# Nanobody variants against a NifX family protein

The target is a putative Fe-Mo cluster-binding NifX family protein from Pectinatus.

Target sequence: MSYKIAAASSDGERVDRHFGHADLFYIAEVADDETYQLTGKRTLKSPCRHGIHDLQEMQKAVEVIADCRYVLCEAIGAGAATVLEQCRITPLETDELITKAIENIILYRKRFKKMQCAAPTT

Starting nanobody, numbered sequentially along the chain: EVQLVESGGGLVQPGGSLTLSCAASGSLSIFGTVAWYRQAPGKKRELVAGIMFYDTAKYMDSVKGRFTISRDNAKNSVYLQMNSLRAEDTAVYYCAAIYGRRFFEEYWGQGTLVTVSS

All structures and outcomes here come from computer prediction, and none is measured in the laboratory.

## F104I

We begin with F104I in the nanobody's CDR3, and predicted binding is weaker. The original phenylalanine lies against the target's T94, E96, A101 and N104, spanning a strand and a helix. Isoleucine is also hydrophobic, but may cover that surface less well than a flat ring. The mutant cannot be placed reliably on the target, so the starting design remains the current lead.

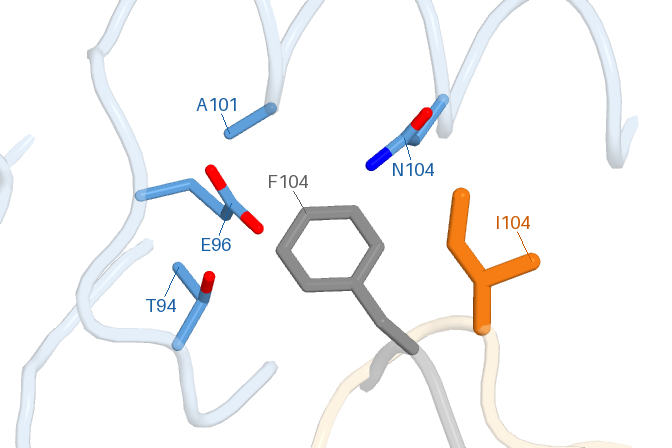
F104I near target T94, E96, A101 and N104, with the old side chain gray, the new one orange and target residues blue. Here and below, any dashes link polar atoms that lie close in one sampled model; the text counts only contacts that most of the models share.

## Y54N

Y54N, in CDR2, is expected to give a weaker binder. Tyrosine rests against the target's E85 and R88, whose long side chains offer surface for a ring. The shorter asparagine may fail to reach them, although its contacts are uncertain.

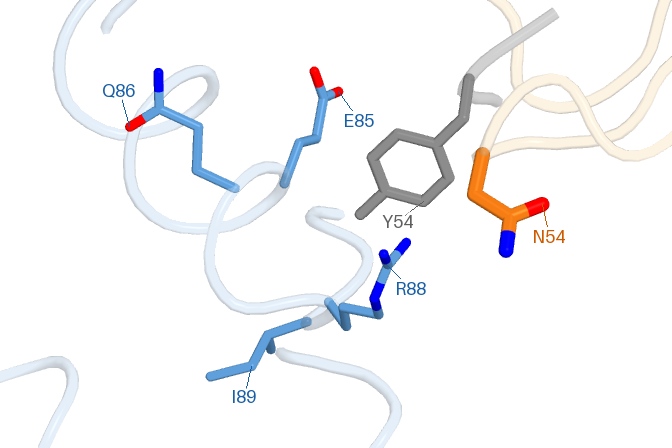
Y54N with target E85, Q86, R88 and I89.

## T33Y/G50Y

The double replacement T33Y/G50Y is predicted to destabilize the complex severely. In the current lead, T33 of CDR1 hydrogen-bonds to target Y108 and touches target F112, while G50 of CDR2 just brushes target M115. Two added rings could crowd this area, but the mutant has no dependable binding geometry, and we cannot separate their effects.

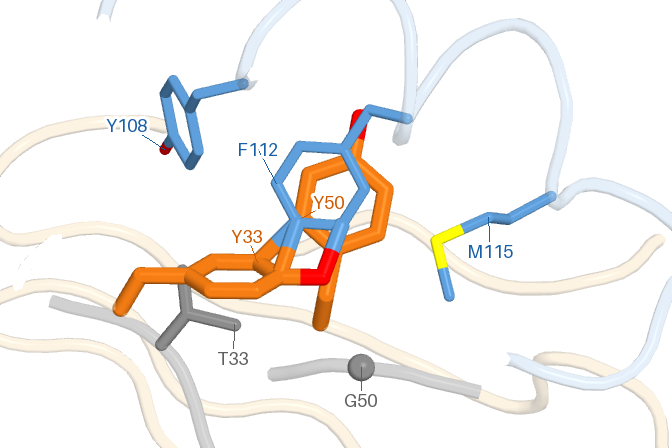
T33Y/G50Y with target Y108, F112 and M115.

## G50L

For G50L alone, the predicted effect is negative. Glycine's faint contact with target M115 might suggest a gap to fill, yet with leucine no convincing complex emerges. There may be little room for a side chain here, and glycine stays.

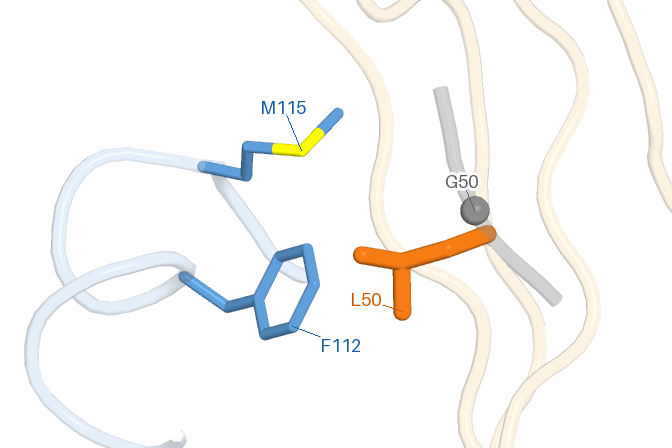
G50L beside target F112 and M115.

## I98K

With I98K in CDR3, predicted binding is about the same. Lysine leans on target Y108 as isoleucine does, presumably through the hydrocarbon part of its chain. The nanobody's T33 loses its contacts with target Y108 and F112, while its Y37 and L47 pick up target R111 and its M52 reaches target Y108. These changes may cancel, and the replacement is not kept.

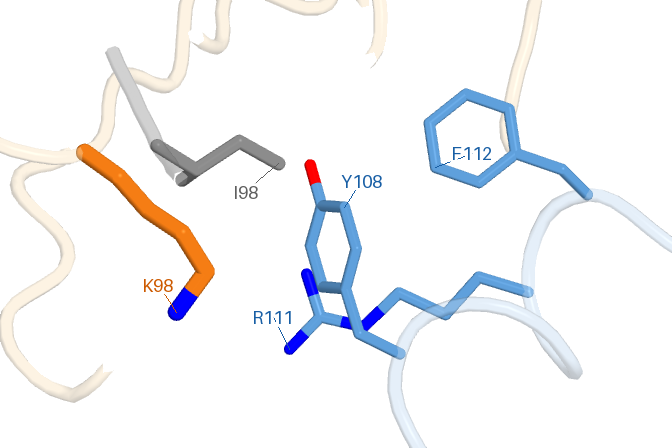
I98K with target Y108, R111 and F112.

## F103R

F103R, further along CDR3, also has a neutral predicted effect. Phenylalanine sits against the target's L92, N104 and I105, with a backbone hydrogen bond to target E93. Arginine merely grazes target E96. The nanobody shifts, however, bringing its M52 against target Y108 and R109 and its F53 against target Y70, while giving up some other contacts. That rearrangement may compensate for the missing ring. The current lead is unchanged.

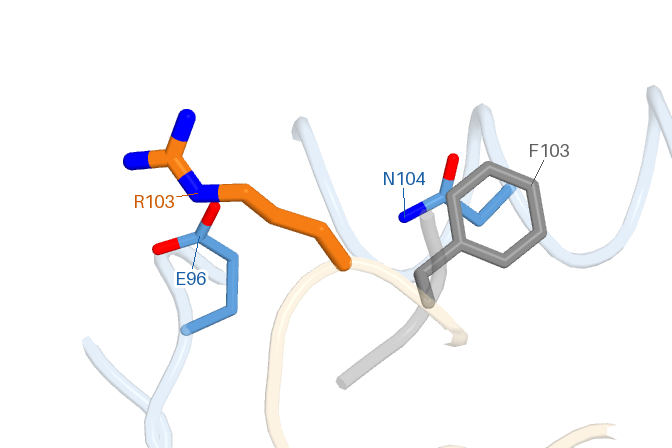
F103R near target E96 and N104, with the old binder laid onto the new pose.

## E106Y

The CDR3 mutant E106Y is expected to be a weaker binder. Glutamate forms a salt bridge with target R111, which uncharged tyrosine cannot reproduce. That is a plausible cause, though the mutant's placement is too uncertain to say where the ring goes.

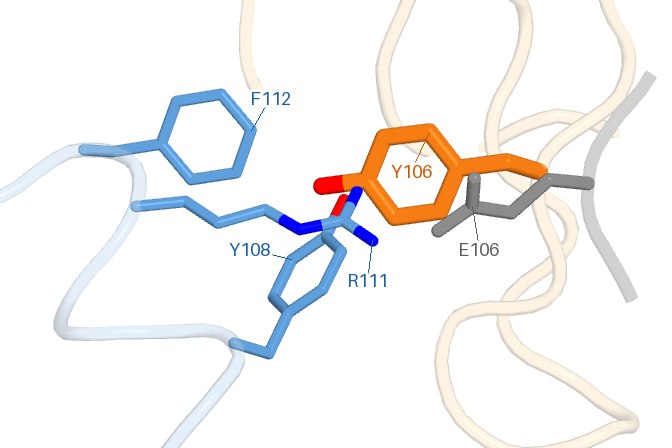
E106Y near target Y108, R111 and F112, with the variant laid onto the earlier design's pose.

## F103L

F103L is predicted to stabilize the complex. Leucine keeps the backbone hydrogen bond to target E93 and the contact with target N104, and trades the target's L92 and I105 for T94 and A101. It takes those two over from the nanobody's F104, while nanobody I98 gains a contact with target R111. A smaller hydrophobic side chain seems to fit well between strand and helix. This mutant becomes the current lead.

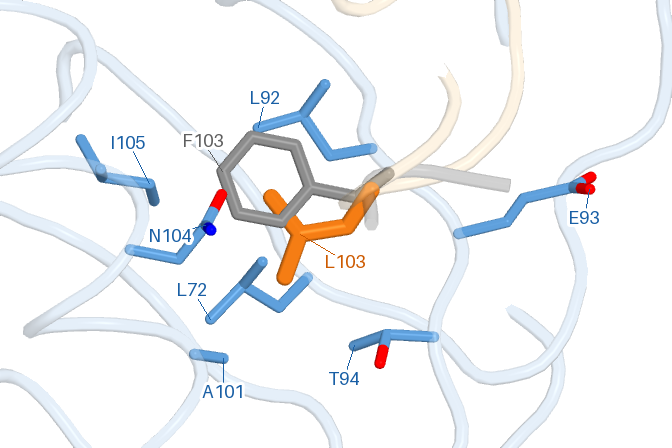
F103L with target L92, E93, T94, A101, N104 and I105.

## Y99N

Predicted binding weakens with Y99N in CDR3. Tyrosine lies against the target's L92 and Y108, whereas asparagine makes no consistent contact. A short, polar amide is probably a poor substitute for a ring on this largely hydrophobic patch, and Y99 stays.

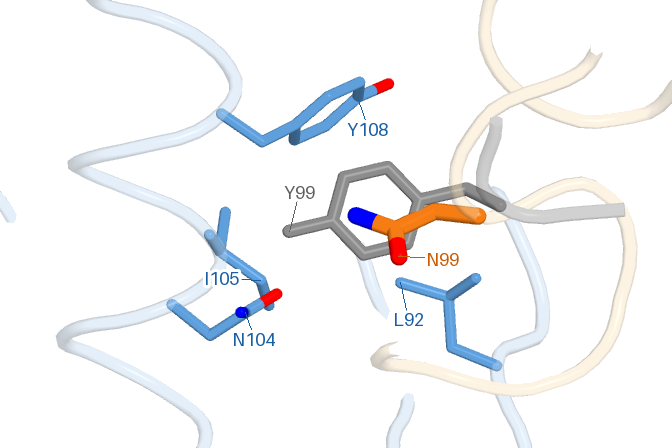
Y99N with target L92, N104, I105 and Y108.

## Y59R

Back in CDR2, Y59R has a negative predicted effect. Y59 pairs its backbone with that of target Q116 and rests on target A118, in a loop near the target's C terminus. Arginine could make the same backbone bond in principle, so the ring may help hold this arrangement. Without a reliable structure for the mutant, that remains an inference.

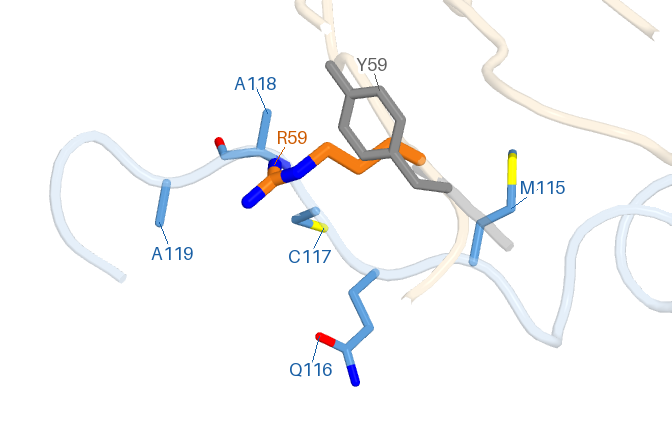
Y59R along target residues M115 to A119.

## R102H/E106D

Together, R102H/E106D give a mutant expected to bind more weakly. The nanobody's R102 lies against target E93, which histidine hardly reaches. Aspartate at 106 keeps the salt bridge to target R111 despite its shorter chain. The visible loss is at 102, but neither replacement is tested alone, so either could be responsible.

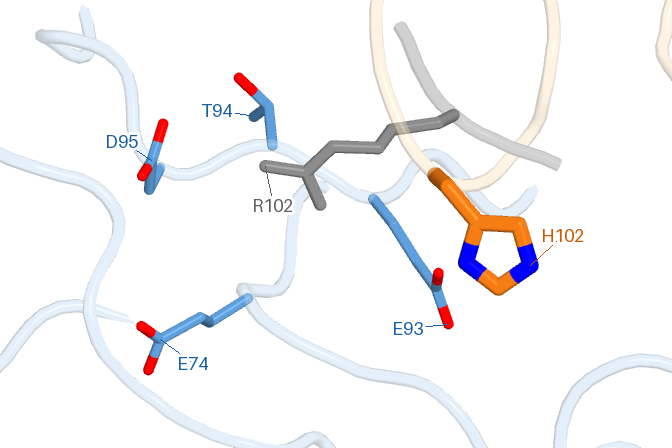
R102H with target E74, E93, T94 and D95.

## G100V

With G100V in CDR3, predicted binding is much stronger. Glycine has no lasting contact with the target, and valine only skims the target's T90, L92 and Y108. Elsewhere, nanobody R101 gains a salt bridge to target E85 and nanobody M52 meets target Y108. Other contacts disappear, including the backbone bond from nanobody L103 to target E93.

These contacts do not readily explain so large a gain. Valine allows fewer backbone conformations than glycine, so it may hold the loop in a favorable shape. G100V joins F103L in the current lead.

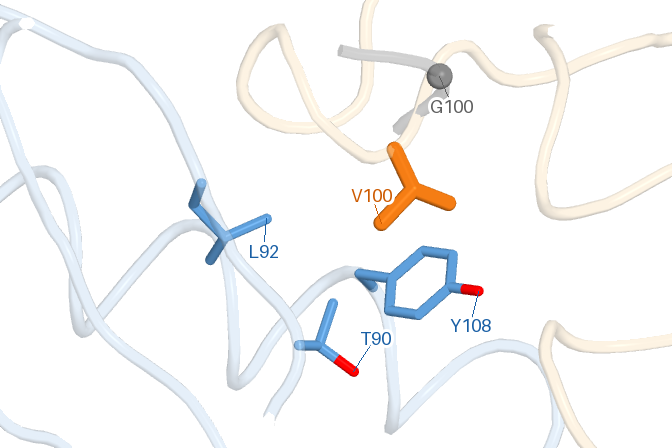
G100V with target T90, L92 and Y108.

## M52V/F53S

The CDR2 mutant M52V/F53S is expected to be a stronger binder. Valine keeps methionine's contact with target F112 but lets go of target Y108. Serine gives up phenylalanine's contact with target E85 and only brushes target R69, and the salt bridge from nanobody R101 to target E85 is lost.

The contacts alone do not account for the improvement. Smaller side chains may let CDR2 settle more comfortably, though we cannot credit either one. Both are carried forward.

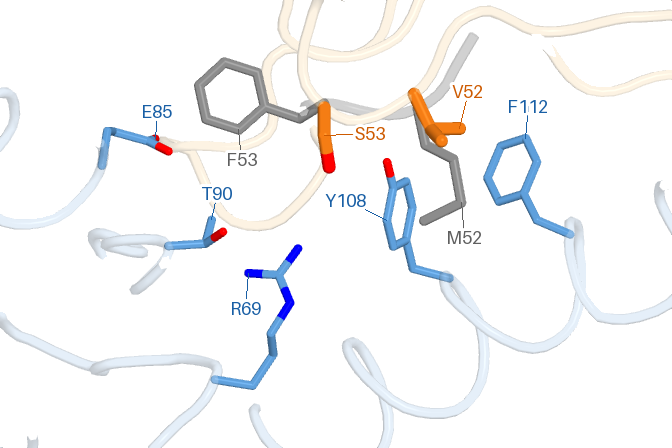
M52V/F53S with target R69, E85, Y108 and F112.

## L103Y/E106N

For L103Y/E106N, the predicted effect is strongly negative. Tyrosine retains leucine's contacts with the target's L92, T94 and N104, exchanges target A101 for E96, and adds a hydrogen bond to target N104. Asparagine loses the salt bridge and scarcely reaches target R111, which also loses its hydrogen bond from nanobody Y37. Nanobody Y54 gains hydrogen bonds to target E85, so notice that new hydrogen bonds do not guarantee a better design. Neither replacement is kept.

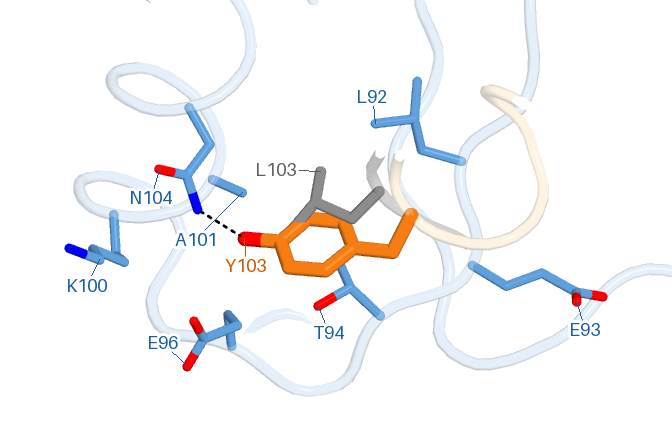
L103Y with target L92, T94, E96, A101 and N104.

## E106N

On its own, E106N is predicted to destabilize the complex. The salt bridge to target R111 becomes a hydrogen bond, and nanobody Y37 again loses its bond to that arginine. As with E106Y, removing the charge appears costly. The drop is smaller than for L103Y/E106N, which suggests that tyrosine at 103 adds a penalty in that pair.

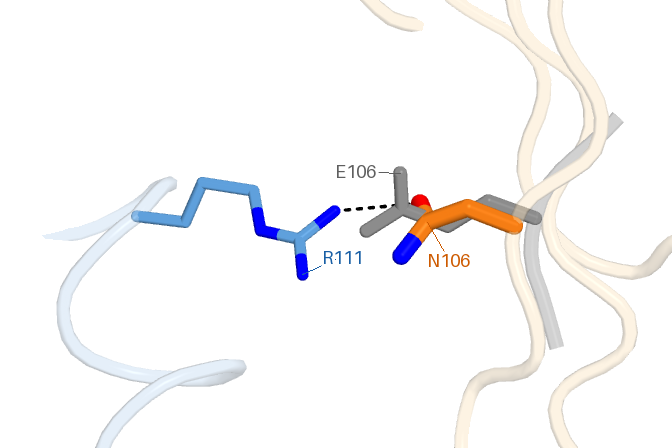
E106N beside target R111.

## G50F/A57W

G50F/A57W, both in CDR2, yields much weaker predicted binding. Phenylalanine reaches the target's F112 and M115, where glycine makes little contact. Alanine lightly touches target residues 116 to 118, and tryptophan only skims target C117 and A119. Meanwhile, nanobody Y59 loses both its backbone bond to target Q116 and its contact with target A118. The added bulk may displace the target's loop, although the two effects are not separated.

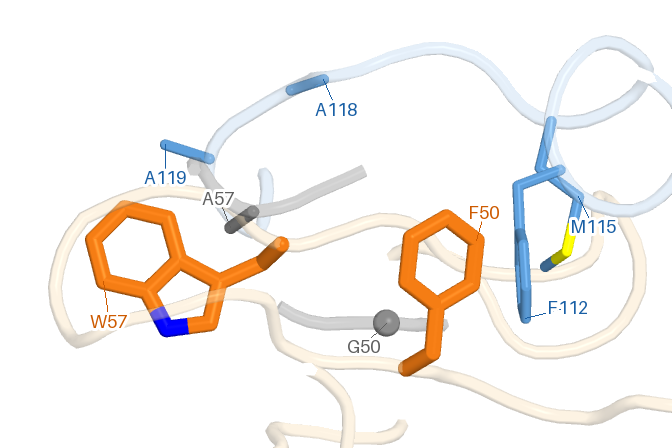
G50F/A57W with target F112, M115, A118 and A119.

## L103S

The L103S mutant is expected to be a far weaker binder. Serine hydrogen-bonds to the backbone of target E93 but abandons leucine's contacts with the target's L92, T94, A101 and N104. New contacts from the nanobody's V100 and R101 do not make up the difference. Hydrophobic packing here seems important to the current lead; arginine is tolerated earlier, but in a different sequence and with the nanobody repositioned.

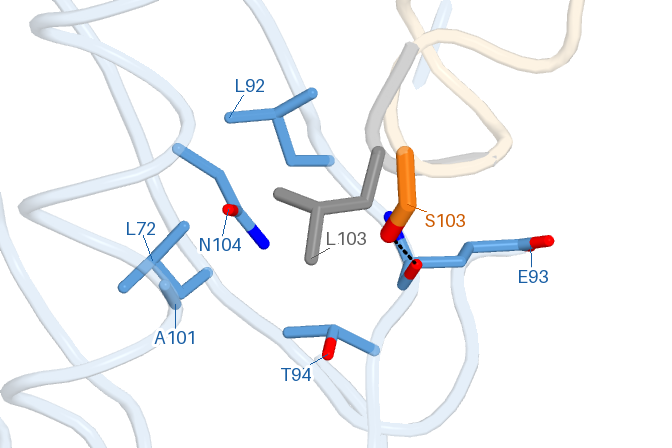
L103S with target L92, E93, T94, A101 and N104.

## Y54R

Y54R leaves predicted binding essentially unchanged. In the current lead, tyrosine only grazes target E85, and arginine finds no stable partner despite that nearby negative charge. Position 54 may matter less here than in the starting design, where its ring is more engaged and Y54N is unfavorable. Tyrosine stays.

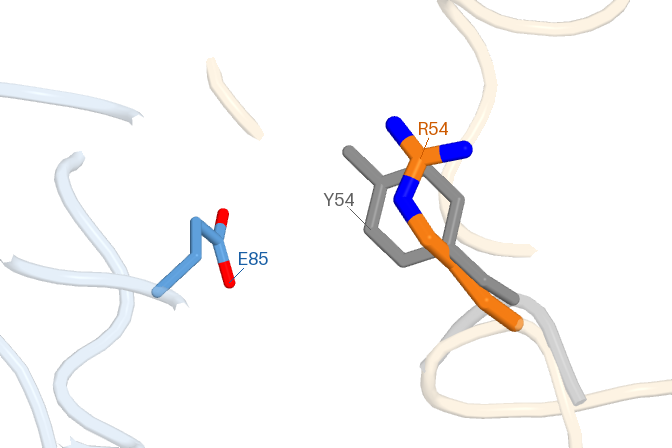
Y54R beside target E85.

## What this target wants from a binder

The best design in the series carries M52V/F53S/G100V/F103L. Its interface is modelled with confidence, and its predicted binding is much stronger than that of the starting nanobody.

Final sequence: EVQLVESGGGLVQPGGSLTLSCAASGSLSIFGTVAWYRQAPGKKRELVAGIVSYDTAKYMDSVKGRFTISRDNAKNSVYLQMNSLRAEDTAVYYCAAIYVRRLFEEYWGQGTLVTVSS

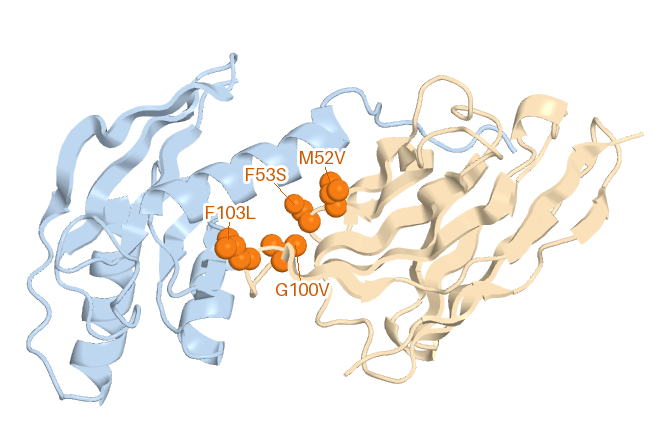
The whole final complex, with the target pale blue, the binder pale orange and the side chains that differ from the start as orange spheres.

The predictions favor a CDR3 that lays hydrophobic side chains across the target's strand and helix. The nanobody's L103 covers target L92, T94, A101 and N104, its F104 covers target L92, N104, I105 and Y108, and its R101 pairs backbones with target E93. Leucine is the best residue tried at 103, valine is much preferred to glycine at 100, and aromatic rings fare better than the alternatives tried at 99 and 104.

Further along that helix, the predictions favor glutamate at nanobody position 106, which holds target R111 together with framework Y37. The nanobody's T33 and I98 meet target Y108, and its T33 and V52 meet target F112. Nanobody residues 58 to 61 and K64 engage the target's loop from M115 to A118, with tyrosine preferred to arginine at 59.

In CDR2, the predictions favor glycine at 50 and the compact pairing of V52 with S53. They argue against bulk at or around nanobody position 50, against serine at 103, and against removing the negative charge that faces target R111.